A nanobody against a bacterial PqqD family protein

The surface this nanobody covers on its target, a bacterial PqqD family protein, is built mostly from helices, with a stretch of strand and some loop residues alongside. It mixes hydrophobic side chains with charged ones of both signs.

The target sequence is: MKKSEVEKSKINLLDLIPVRNIKWEKKEDGLIILFKPKFEHAFFKKYVLPRLKKPYYKIKLDHVGSFTWELCDGSLRVKEVAKNLKDKFGEDVEPLYDRLALFLKSLEKTHLIFYKRQNK

The starting nanobody is: QLQLQESGPGLVKPSETLSLTCTVSGGSIDLDIDVWGWIRQPPGKGLEWIGHIFGGGSTSYNPSLENRVTISVDTSKNQFSLKLSSVTAADTAVYYCARTSFESPWGEHRGQGTLVTVSS

Every structure and binding outcome here is a computer prediction, with nothing measured. Residues are numbered sequentially along each chain, not by an antibody scheme. Each round makes replacements in the current lead, the best design so far, and is compared with it.

We begin with S104E in CDR3, which ranks higher and becomes the current lead. The serine hydrogen bonds to target D62, whereas the glutamate only rests against it, and binder E103 loses touch with target I59. These contacts don't explain the gain, especially with one acid beside another.

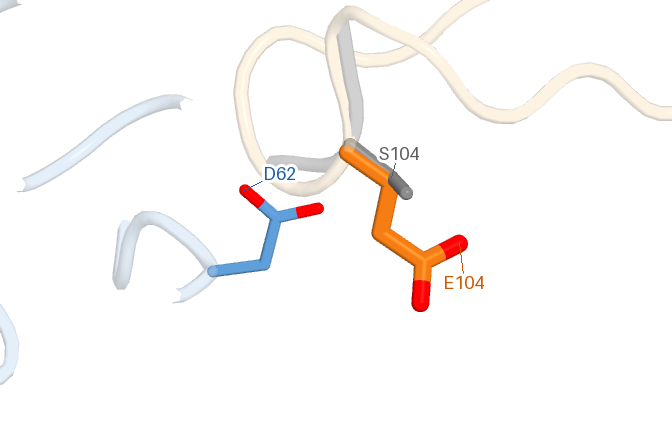
S104E beside target D62, with the old side chain gray, the new one orange and target residues blue. In every panel, a dashed line is a polar contact in that particular model; some don't hold up in repeat predictions, and the text doesn't count them.

Next door, P105K is predicted to be very damaging. The proline lies against target G65 and F103, and with lysine the nanobody has no reliable placement. A compact ring that restrains the loop probably suits this spot better than a long, charged chain.

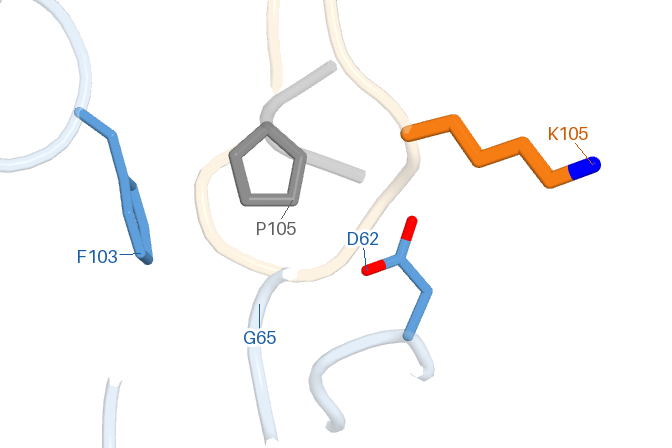
P105K laid onto the earlier pose, with target D62, G65 and F103.

In CDR1, D32R ranks far lower. The aspartate only grazes target K36, Y57 and T110, yet the variant's binding geometry is uncertain. Repulsion between arginine and target K36 is one possible reason.

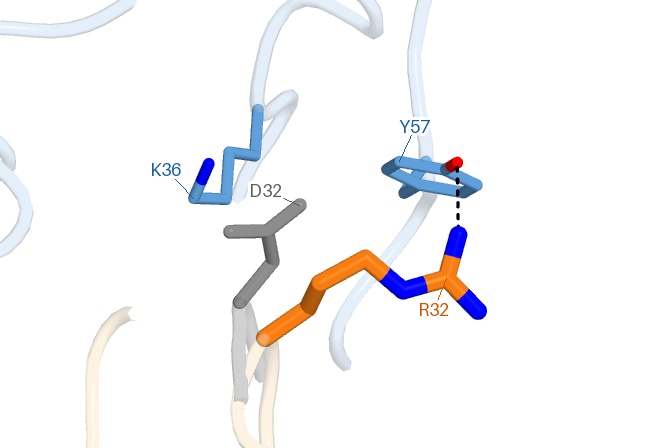
D32R with target K36 and Y57.

The calculation strongly disfavors F54W+T100E+F102Y. In the current lead, binder F54 covers target K105, S106 and K109, binder T100 brushes target R99, and binder F102 sits among target I59, S106, T110 and L112. The variant cannot be placed with confidence, and we cannot single out a culprit.

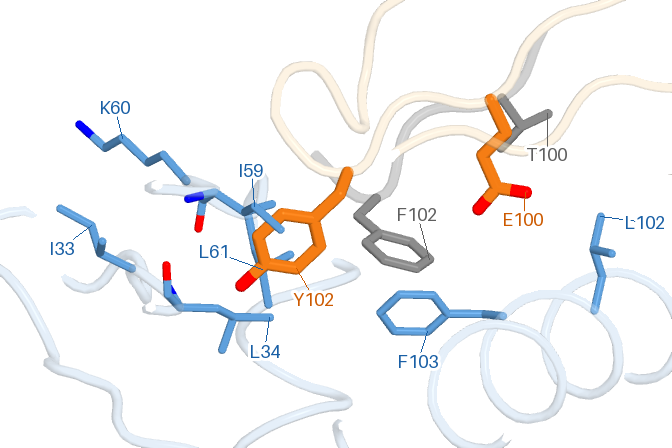
F102Y and T100E laid onto the earlier pose, with target residues including I59, L102 and F103.

S60Y, in CDR2, ranks lower. Tyrosine still touches target K105 but gives up the serine's hydrogen bond to it. Although binder E103 regains target I59, the result suggests that this lysine is better served by a well-placed polar partner than by a ring.

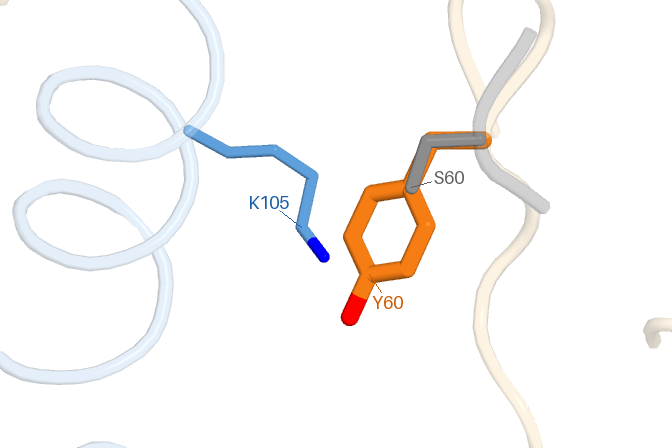
S60Y with target K105.

Back in CDR3, F102L is predicted to be advantageous, and it is carried forward. Leucine keeps the contact with target I59 and trades target S106, T110 and L112 for F103 and L107. Its neighbors are now more uniformly hydrophobic, which plausibly suits a branched aliphatic chain. Binder E103 also settles against target I59 and gains a hydrogen bond to the backbone of target K60.

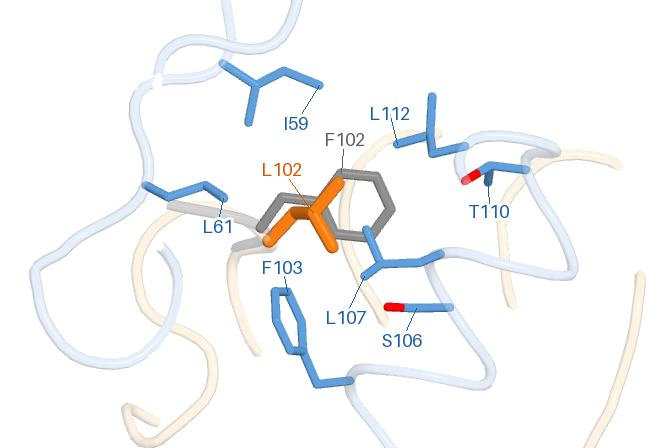
F102L among target I59, F103, S106, L107, T110 and L112.

The round with T100L+E103R+W106F ranks far lower. Binder position 100 exchanges a hydrogen bond to target R99 for contact with target L102. Arginine at 103 keeps the main-chain pairing with target D62 but loses the bond to the target K60 backbone. Phenylalanine at 106 loses target L85 and the bond to the target V93 backbone. The missing hydrogen bonds may matter, but their effects are entangled here.

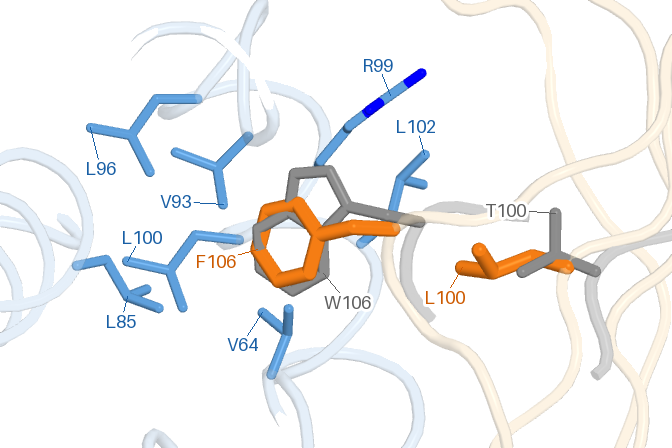
W106F and T100L with target residues including L85, V93, R99 and L102.

W106F alone is disfavored by the calculation. Tryptophan fills a pocket lined by target V64, L85, V93, R99 and L100. The smaller phenylalanine falls short of L85 and has no ring NH to offer the V93 backbone, and its new main-chain bond to R99 apparently does not compensate. The loss is milder than in the previous round, suggesting that T100L, E103R or both added a cost there.

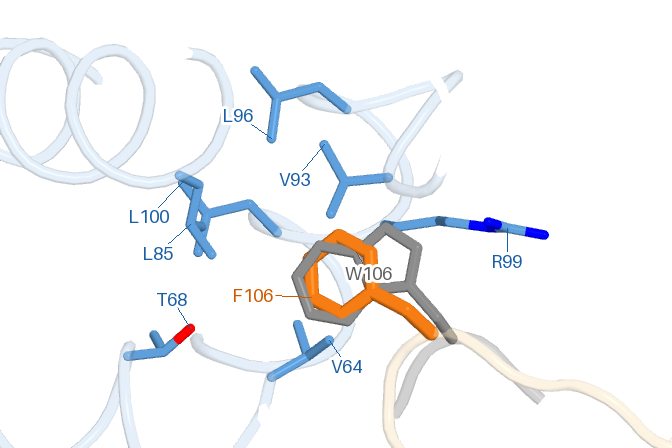
W106F with target residues including V64, L85, V93 and L100.

S58W+P105Y+E108Q is predicted to be severely damaging. It alters a serine touching target K109, the proline lying against target G65 and F103, and a glutamate that forms a salt bridge with target R99. No dependable complex emerges, so crowding at 105 and the lost charge at 108 are only candidate explanations.

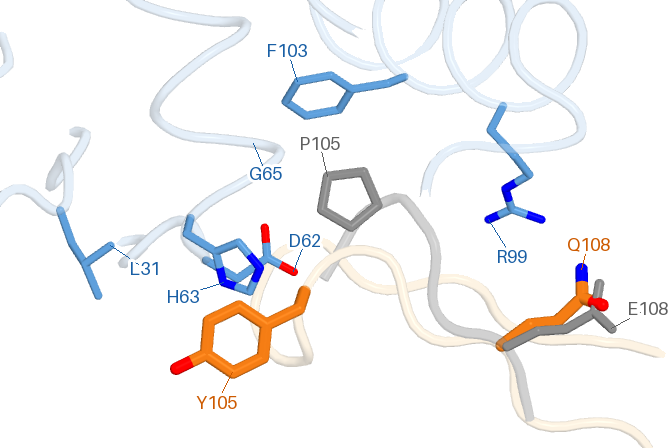
P105Y and E108Q laid onto the earlier pose, with target residues including G65, R99 and F103.

With F54L+L102N+P105A, the design ranks far lower. The replacements remove the ring lying over target K105 and K109, put a polar amide where leucine met target I59, F103 and L107, and free the backbone that proline restrained. Any of these could hurt, and the modelled arrangement is too uncertain to say which does.

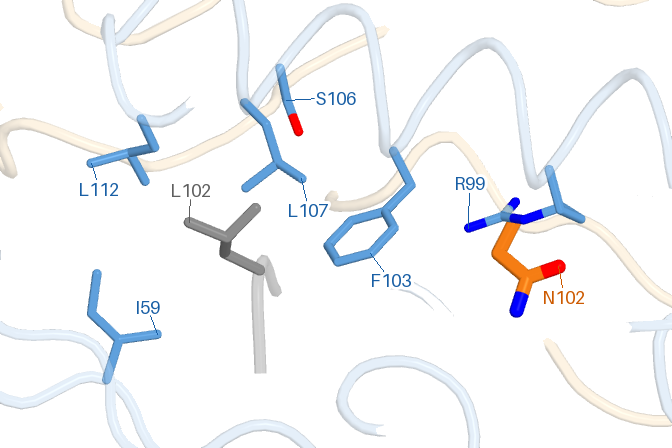
Binder L102N laid onto the earlier pose, with target residues including I59, F103 and L107.

The calculation favors H52Y+S60E+G107S, and all three enter the current lead. Tyrosine at 52 leans on target L102, as histidine did. At 60, a hydrogen bond to target K105 gives way to salt bridges with target K105 and K109. Serine at 107 loses the glycine's main-chain bond to target R99, while binder V35 and S58 ease away from the target. The charge pairing is the likeliest benefit, though this round does not isolate it.

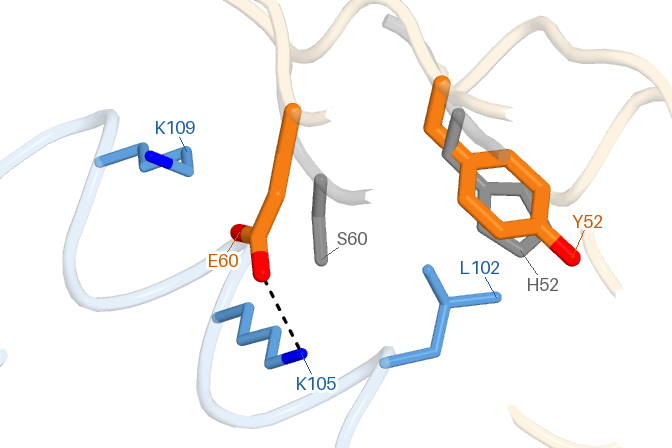
S60E and H52Y with target L102, K105 and K109.

V35G+Y52F+S58Y ranks much lower. Glycine gives up the valine's faint contact with target L102 and S106, phenylalanine stays on target L102, and the new tyrosine presses on target K109. Elsewhere, binder W49 reaches target L102, but binder E60 loses its salt bridge to target K109, and binder T100 and P105 lose their hydrogen bonds to target R99. The added packing seems a poor exchange for those polar links.

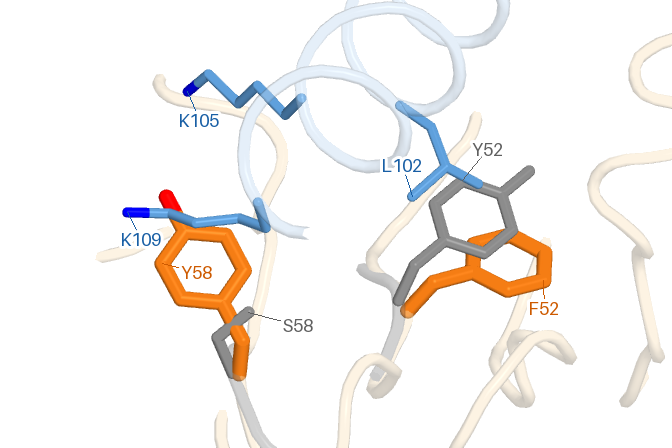
S58Y and Y52F with target L102, K105 and K109, the old binder laid onto the new pose.

In CDR2, G55R is predicted to be damaging. Glycine skims target K109 and T110, while arginine finds no lasting partner. The contacts say little, though a positive charge near lysine, or strain in the loop, could be responsible.

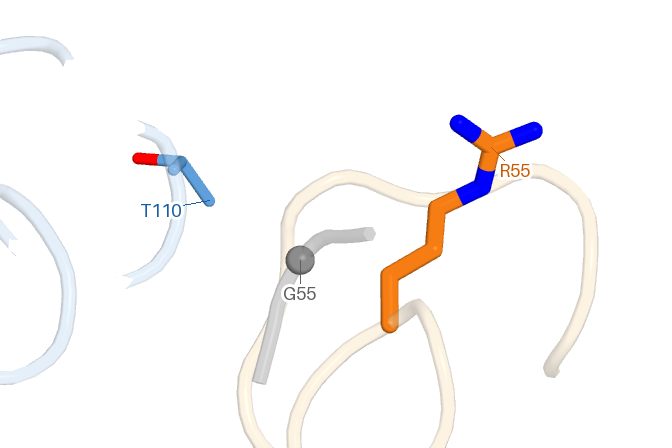
G55R with target T110.

E60K is strongly disfavored by the calculation. The salt bridges to target K105 and K109 vanish, and the new lysine makes no stable contact. This single replacement supports the inference that the target's lysines reward an acid at binder position 60 and repel a base.

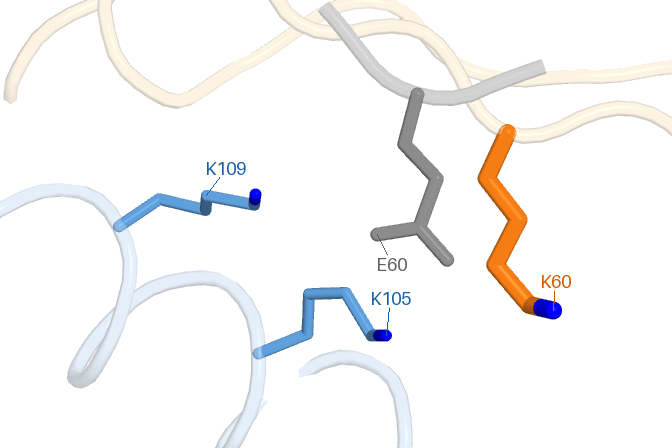
E60K with target K105 and K109.

In CDR3, W106D ranks far lower. Tryptophan occupies its largely hydrophobic pocket, now touching target F103 too, and with aspartate the calculation finds no convincing way to seat the nanobody. A short acid would presumably leave the pocket empty and be costly to bury.

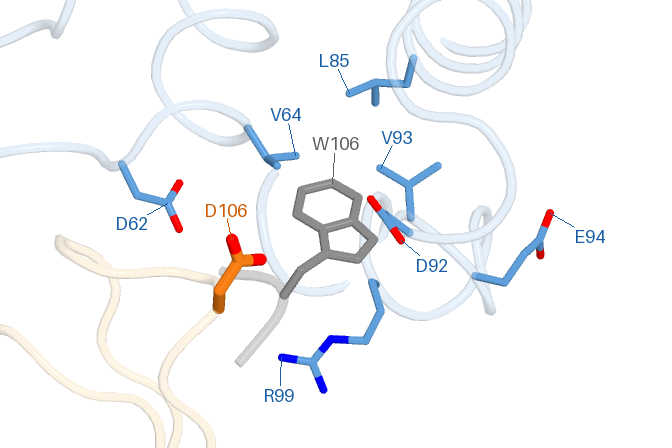
W106D laid onto the earlier pose, with target residues including V64, L85, V93 and R99.

F54L+W106F+S107L ranks lower. Leucine at 54 keeps target K105 and K109 but lets go of target L102 and S106. Phenylalanine at 106 loses target L85, F103 and the bond to the V93 backbone, and leucine at 107 loses the serine's light touch on target R99. Hydrogen bonds from binder T100, E103 and P105 also disappear, and binder E104 comes close to the like charge of target D62. Given its effect alone, W106F probably contributes.

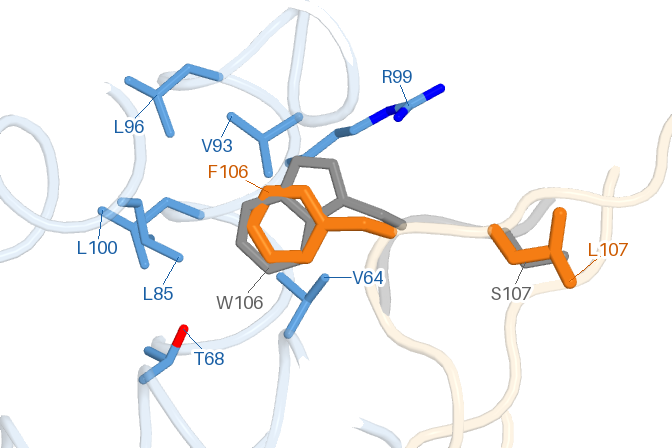
W106F and S107L with target residues including V64, L85, V93 and R99.

The best design overall carries H52Y+S60E+F102L+S104E+G107S. It ranks far higher than the start, and its interface is predicted with confidence.

Its sequence is: QLQLQESGPGLVKPSETLSLTCTVSGGSIDLDIDVWGWIRQPPGKGLEWIGYIFGGGSTEYNPSLENRVTISVDTSKNQFSLKLSSVTAADTAVYYCARTSLEEPWSEHRGQGTLVTVSS

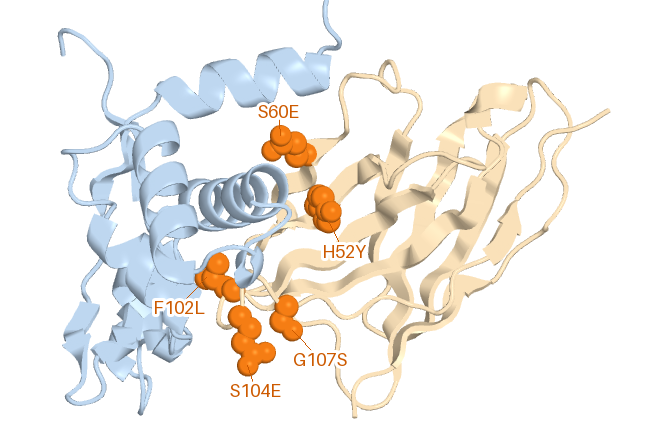
The final complex, with the target pale blue, the binder pale orange and side chains that differ from the start as orange spheres.

So what does this target want? The predictions favor a hydrophobic core supplied by CDR3: tryptophan at 106 to reach target L85 and bond to the V93 backbone, proline at 105 against target G65 and F103, and leucine at 102 among target I59, F103 and L107. Around it, the best design keeps binder E103 bonded to the target backbone and binder T100 and E108 paired with target R99, though none of these is tested alone. Glutamate is favored over serine at 104, for unclear reasons.

From CDR2, the predictions favor an acid at 60, facing target K105 and K109, and less certainly aromatic rings at 52 and 54 along the same helix. They disfavor positive charge at binder positions 32, 55, 60 and 105, tyrosine at 60, and shrinking the tryptophan at 106, especially to an acid.